Target, an aspartyl/asparaginyl beta-hydroxylase domain-containing protein from Alphaproteobacteria: DPRTHYSTPIWMIWQQMLRPLMDGITAQYGYASCEYSKIMLARLSAGAVIDRHIDGAGSNLVTHKVHVPLQTNPGAVFYIDDEERHLEVGRAYEVNNIAPHGVQNTGDEDRIHLIFEFFDAAQ

Starting nanobody, numbered sequentially along the chain: DVQLVESGGGSVQAGGSLRLSCAASGKSFRIFIAGWFRQAPGKEREGVAAGISSTGSTYYADSVKGRFTVSLDNAENTVYLQMNSLKPEDTALYYCAALAVPSDGDVSESEADYWGQGTQVTVSS

Co-folded model of the target and the binder:
Amino acid sequence: DPRTHYSTPIWMIWQQMLRPLMDGITAQYGYASCEYSKIMLARLSAGAVIDRHIDGAGSNLVTHKVHVPLQTNPGAVFYIDDEERHLEVGRAYEVNNIAPHGVQNTGDEDRIHLIFEFFDAAQ
Amino acid sequence: DVQLVESGGGSVQAGGSLRLSCAASGKSFRIFIAGWFRQAPGKEREGVAAGISSTGSTYYADSVKGRFTVSLDNAENTVYLQMNSLKPEDTALYYCAALAVPSDGDVSESEADYWGQGTQVTVSS
């Protein structure tokens, strides 16, 4: 389902406005020219599960997916292989799209992340 | 039904100040990122200022840094833009925009951007 909100004329304007946030996060990668291919706001409802999966293969080989938690709770847990992690507000996390991963939210509140993707435009 | 409604626009002489407000109406929702955008006649819409509710971080276009301040009131779901030292080139239609999630929605990946209809700011010499 391609219903994830991403690159539209309106999102292009948001990309420009949020560029300083994203550049601050991606500076550690040392790329000469980052381009941002997708920005979205993703909710995982209280009690919901996204089953373990691997993201689509093609684009995931060259892009990085970053989660920036905006609202969360201790019951919101991310799984990569057999490891659990809770992603905290105030930090940003790259998610390994190639490894199997999933997420669940056993808490009482929705979990909301800003998600963006980027790549080295100089490839 | 959720709508963003801007207010506070008007005409002012150069050097003056205006304060724009943007409030959500209808069903409640939570604003996570909010911003102000503007469009002058014959130009493309451009970002002016944005804020992130969870961290308090703010971002500004270079042309307005030091003159404009964006703020979010999470309790009232209201976004403000304080505009000081206004210049004729600030004349534009100003839009409030938000990345937000309806509090009663079930969609795990929803369309999240909401826009107001705009409020006119005119700065005369």

All structures and binding outcomes here were predicted by computer, not measured.

## Design 1

Leu99→Tyr/Val107→Thr, both in the binder's CDR3, was predicted to weaken binding. Tyr99 kept leucine's contact with target Trp14 and added Leu41, while Thr107 reached target Ile50 in a shifted pose. These added contacts did not explain the loss.

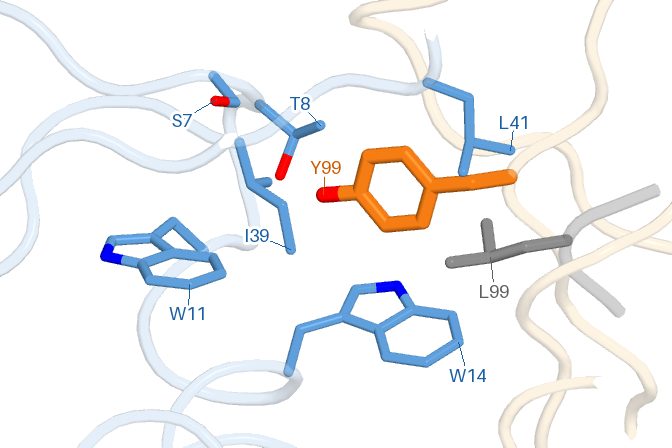
Leu99→Tyr near target Trp14 and Leu41, with the old side chain gray, the new one orange and target residues blue. Here and below, any dashes link polar atoms that lie close in one sampled model; the discussion ignores those that don't recur across predictions.

## Design 2

Ile33→Met/Ala97→Asp/Val101→Trp greatly underperformed the starting nanobody in silico. Ile33 in CDR1 had rested on target Leu18, Leu70 and Leu114, while Ala97 and Val101 in CDR3 had met target Trp14 and Ile112, respectively. The variant could not be placed reliably. Charge or extra bulk may have disrupted this nonpolar packing.

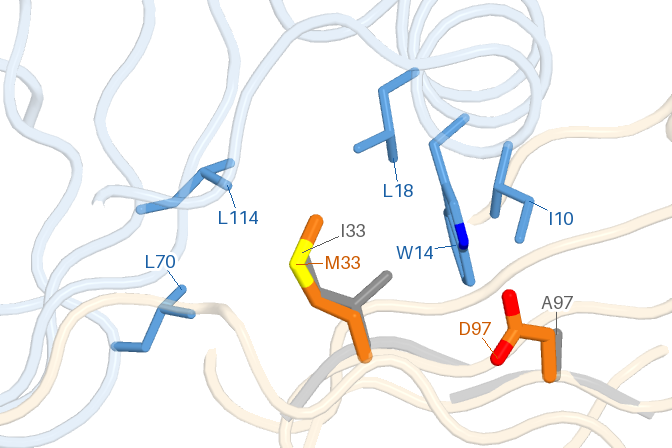
Ile33→Met and Ala97→Asp, laid onto the earlier pose, near target Trp14, Leu18, Leu70 and Leu114.

## Design 3

Pro102→Ala/Ser108→Thr in CDR3 was predicted to strengthen binding, and both swaps were carried forward. Pro102 had hydrogen-bonded through its backbone to target Arg43; in a shifted pose, Ala102 paired with the backbones of both Leu41 and Arg43 on that target strand. Alanine has the backbone NH that proline lacks, which may have allowed the pairing. Thr108 only grazed the target, but its contribution was not isolated.

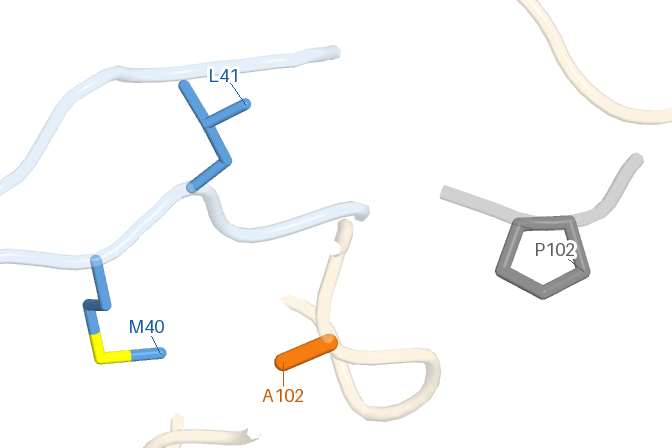
Pro102→Ala near target Met40 and Leu41, with the old binder laid onto the new pose.

## Design 4

The predicted effect of Ser28→Asn/Ser103→Leu/Asp106→Glu was negative relative to design 3. Leu103 in CDR3 lay against target Arg43, which serine had only brushed, and binder positions 28 and 106 stayed unengaged. Elsewhere, binder Tyr59 lost target Leu18 and binder Trp115 lost target Ile10, possibly outweighing the gains.

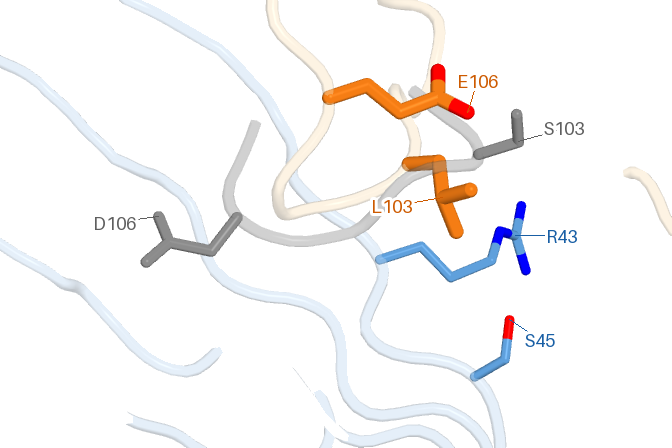
Asp106→Glu and Ser103→Leu near target Arg43 and Ser45, with the old binder laid onto the new pose.

## Design 5

With Ser103→Trp/Asp104→Tyr, the nanobody was predicted to bind much more weakly. Trp103 leaned on target Arg43, while Tyr104 only skimmed it, as aspartate had. The pose moved, perhaps to accommodate two adjacent aromatic rings in CDR3, but no lost contact accounted for the drop.

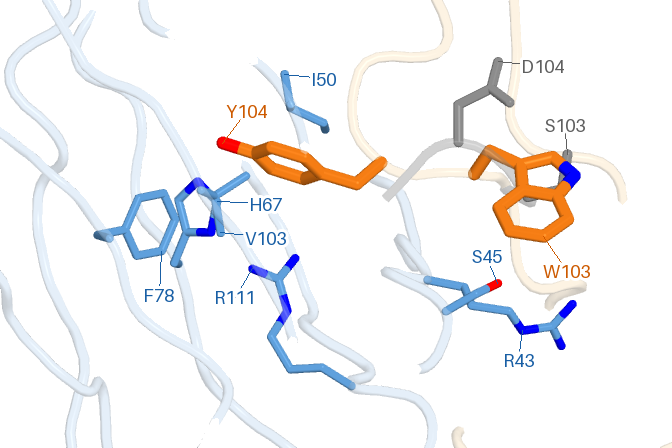
Ser103→Trp and Asp104→Tyr near target Arg43, Ser45 and Ile50.

## Design 6

Ile33→Trp/Gly105→Glu was expected to hurt binding severely. Ile33 had nestled among target Trp14, Leu18, Leu41, Leu70 and Leu114, and the variant had no dependable binding orientation. Tryptophan may have been too large for that site. Gly105 had no lasting contact, but replacing it could also have restricted the CDR3 backbone.

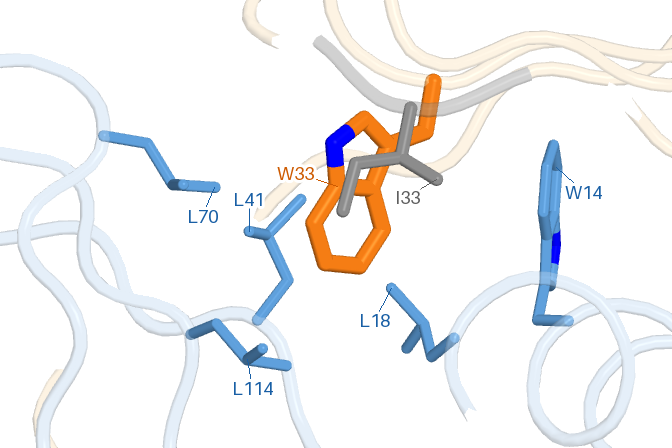
Ile33→Trp among target Trp14, Leu18, Leu41, Leu70 and Leu114.

## Design 7

Ala97→Val/Leu99→Ile/Ala102→Trp underperformed the best design so far by a wide margin in silico. Val97 added target Ile10, and Ile99 kept leucine's partners. Trp102 retained a bond to target Arg43 but lost the backbone pairing. As the pose shifted, CDR3 made new contacts while framework Phe37 left target Trp14. Extra bulk may have displaced the binder, though no single swap could be blamed.

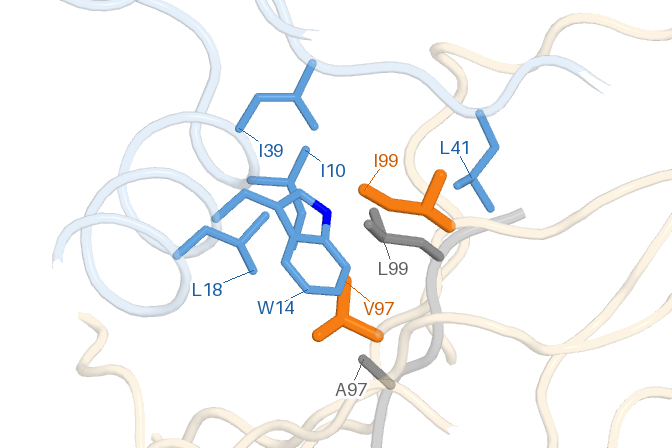
Ala97→Val and Leu99→Ile near target Ile10, Trp14 and Leu41.

## Design 8

Ile33→Asn/Tyr59→Phe had a strongly negative predicted effect, and the modelled complex was too uncertain to read. Polar asparagine probably suited the leucine-rich surface around binder position 33 poorly. However, Tyr59 in CDR2, which had covered target Met17, Leu18, Pro20 and Leu21, lost its hydroxyl at the same time.

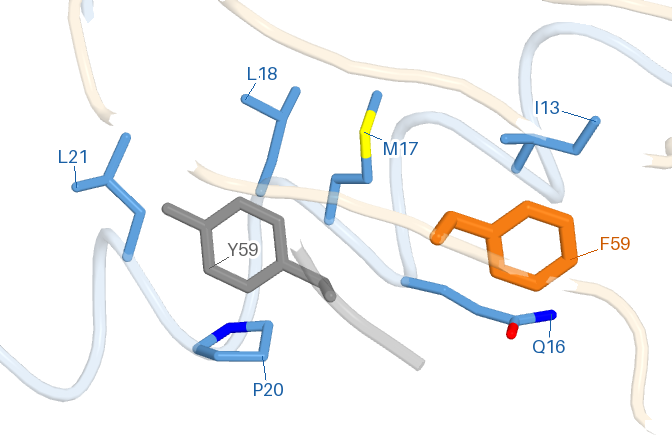
Tyr59→Phe near target Met17, Leu18, Pro20 and Leu21.

## Design 9

Val107→Asp/Glu109→Tyr in CDR3 was predicted to weaken binding. Asp107 gave up valine's faint contact with target Met40, whereas Tyr109 found target Ala42 and Ile115, where glutamate had no steady partner. Framework Trp115 lost target Ile10. The contacts offered no clear cause.

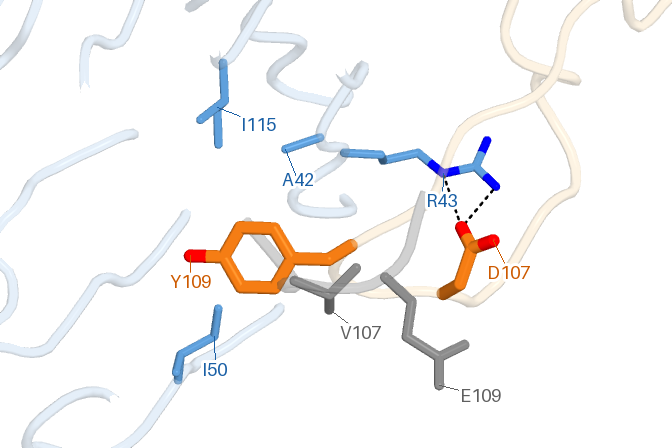
Val107→Asp and Glu109→Tyr near target Ala42, Ile50 and Ile115, with the old binder laid onto the new pose.

## Design 10

Much weaker binding was predicted for Ser54→His/Ser110→Trp. Ser54 in CDR2 had hydrogen-bonded to the backbone of target Leu70, a residue His54 hardly reached. Trp110 in CDR3 gained target Trp11 and Ile39, but binder Tyr59 came away from target Leu18, Pro20 and Leu21. The larger side chains may have loosened CDR2's hold.

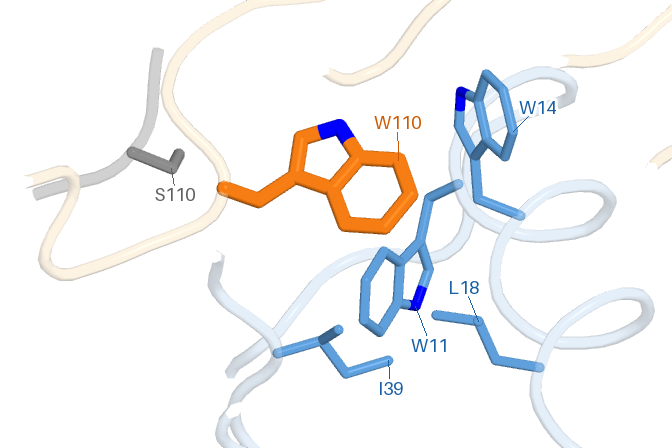
Ser110→Trp near target Trp11 and Ile39, with the old binder laid onto the new pose.

## Design 11

Ala102→Asp/Ser110→Val underperformed in silico. In a shifted pose, Asp102 lost alanine's backbone bonds to target Leu41 and Arg43. Val110, replacing a barely engaged serine, settled against target Leu41 and paired with its backbone. That gain apparently did not cover the losses, which included binder Ile33's contact with the same leucine.

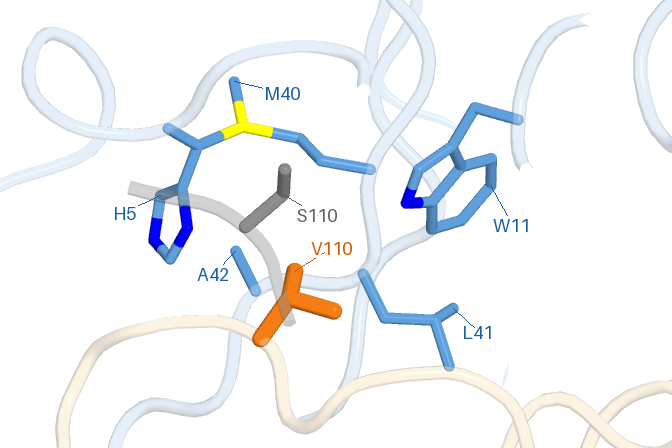
Ser110→Val near target Met40, Leu41 and Ala42, with the old binder laid onto the new pose.

## Design 12

Ser54→Gln/Val107→Leu left predicted binding about level, so design 3 remained the best design so far. Gln54 still touched target Leu70 but lacked serine's hydrogen bond, suggesting that the bond was dispensable. Leu107 had no steady partner. Binder Ile52 took over target Leu18 and Leu21 from binder Tyr59, perhaps in compensation.

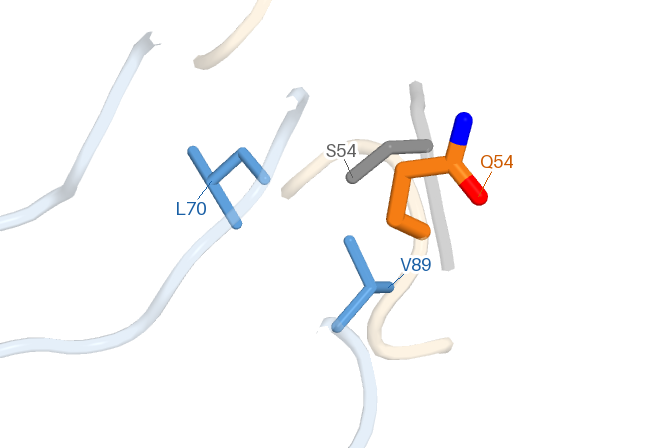
Ser54→Gln near target Leu70 and Val89.

## Design 13

With Phe32→Val/Ala50→Val/Asp106→Glu, the nanobody was predicted to bind more tightly, and all three swaps were kept. In CDR1, Val32 retained target Ile112 and traded Gln71 for Leu41. In CDR2, Val50 added target Trp14 to alanine's contact with Met17. Glu106 stayed unengaged, so a better hydrophobic fit from the valines was plausible, although neither was tested alone.

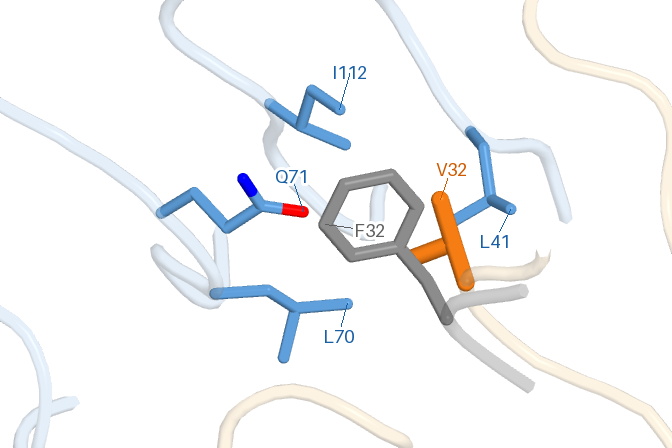
Phe32→Val near target Leu41, Gln71 and Ile112.

## Design 14

The predicted effect of Leu99→Met/Asp104→Trp was neutral against design 13, and neither swap was kept. Met99 preserved the contacts with target Trp14 and Leu41. Trp104 exchanged aspartate's hydrogen bonds to target Ser45 for a backbone bond with Arg43 and packing against Leu44 and Ile50, seemingly an even trade.

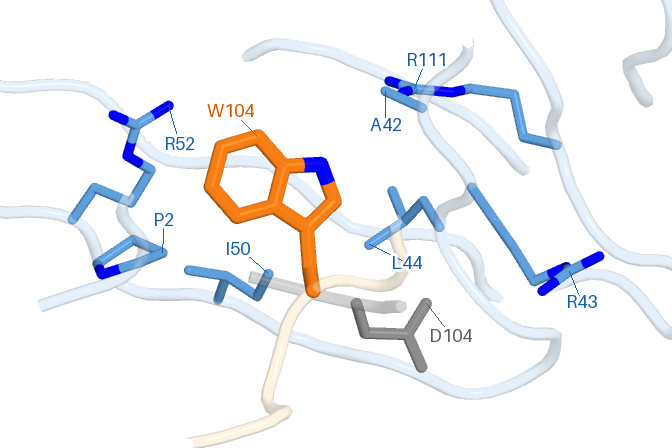
Asp104→Trp near target Arg43, Leu44 and Ile50.

## Design 15

Val32→Thr/Val50→Glu/Ala102→Phe was expected to hurt binding greatly. Thr32 lost target Ile112, and Phe102 lost the strand pairing while keeping a bond to target Arg43. Glu50 still lay against target Trp14 and Met17, where burying a carboxylate would probably be costly. Any of the three could have contributed.

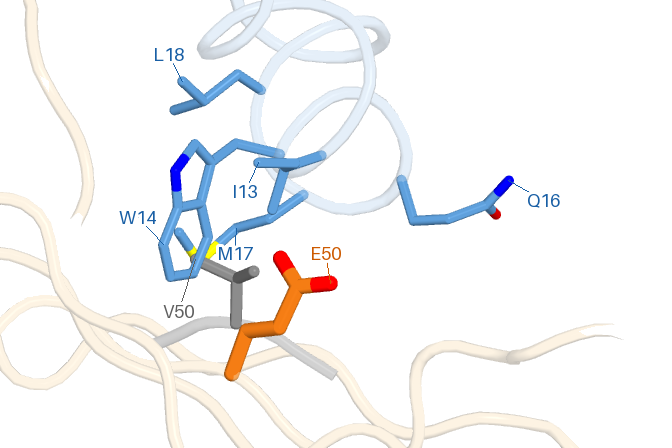
Val50→Glu near target Ile13, Trp14 and Met17.

## Design 16

Ser28→Asn/Ser53→Phe/Ala102→Asp roughly matched the best design so far in silico and was not adopted. Binder positions 28 and 53 had no steady contact before or after. Asp102 kept a backbone bond to target Arg43, while binder Ser110 took over the pairing with target Leu41. This, with a new salt bridge from binder Glu111 to target Lys38, may have offset the loss of alanine.

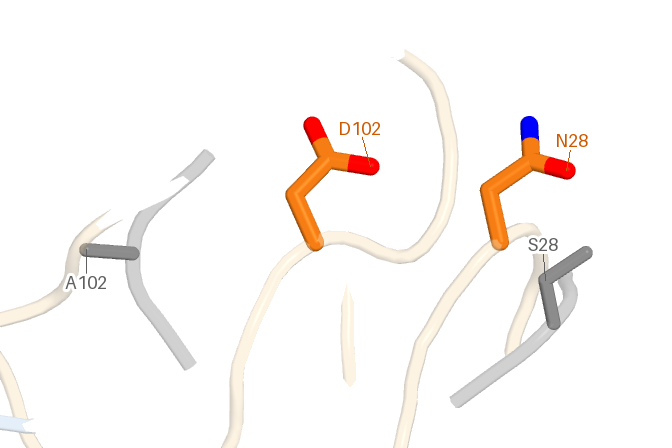
Ala102→Asp and Ser28→Asn, with the old binder laid onto the new pose and no target residue near enough to draw.

## Design 17

Ser103→Leu/Ser110→Val outperformed design 13 in silico and was retained. Both serines had made little or no contact. Leu103 lay along target Arg43 and bonded to it through the backbone, while Val110 packed against target Leu41 and paired with its backbone. Each swap had appeared in an underperforming design (4 and 11), so their value probably depended on the accompanying residues.

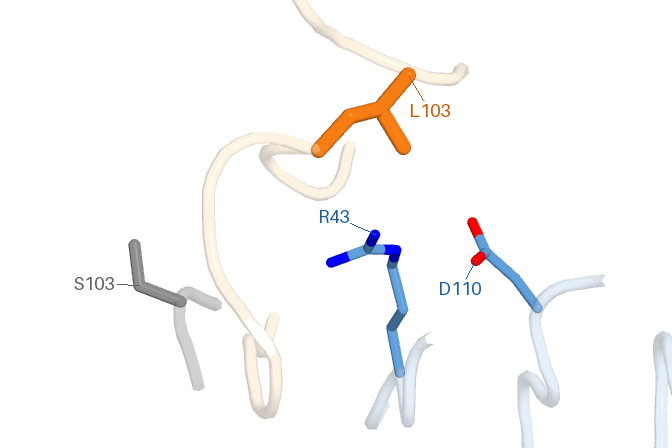
Ser103→Leu near target Arg43 and Asp110, with the old binder laid onto the new pose.

## Final design

Design 17 was the best overall and was predicted to bind far more tightly than the start, in a confidently modelled complex. It carried Phe32→Val/Ala50→Val/Pro102→Ala/Ser103→Leu/Asp106→Glu/Ser108→Thr/Ser110→Val.

Final sequence: DVQLVESGGGSVQAGGSLRLSCAASGKSFRIVIAGWFRQAPGKEREGVAVGISSTGSTYYADSVKGRFTVSLDNAENTVYLQMNSLKPEDTALYYCAALAVALDGEVTEVEADYWGQGTQVTVSS

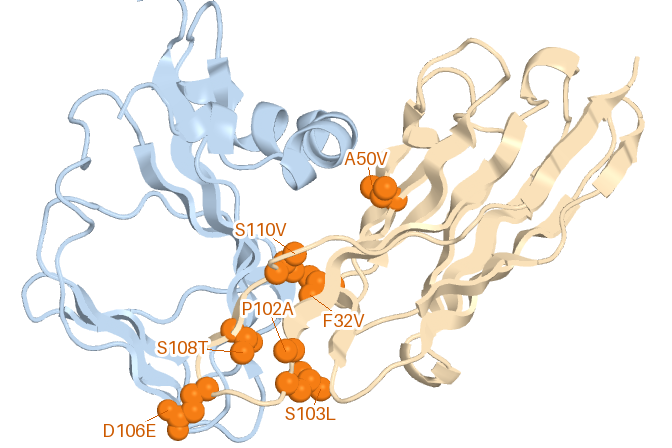
The final complex, with the target pale blue, the binder pale orange and side chains that differ from the start as orange spheres.

## What the predictions favored

The predictions favored nonpolar cover for the target's helical Trp14, Met17 and Leu18 and its strand residues Leu41, Leu70 and Ile112. The binder supplied this with compact aliphatic side chains at Val32, Ile33, Val50, Ile52, Ala97 and Leu99, alongside aromatic Phe37, Tyr59 and Trp115 on the helix.

They also favored a CDR3 whose backbone hydrogen-bonded to target Leu41, Arg43 and Ser45. A small Ala102 with hydrophobic Leu103 and Val110 did best, and Glu106 and Thr108 added backbone pairing in the final model.

Designs fared worst when they replaced binder Ile33, put an acid at 50 or 97, or placed bulky rings at 102, at 103 and 104, or at 54 and 110. Those swaps all came in combinations, so individual blame remained an inference. Extra contacts alone did not reliably improve predicted binding.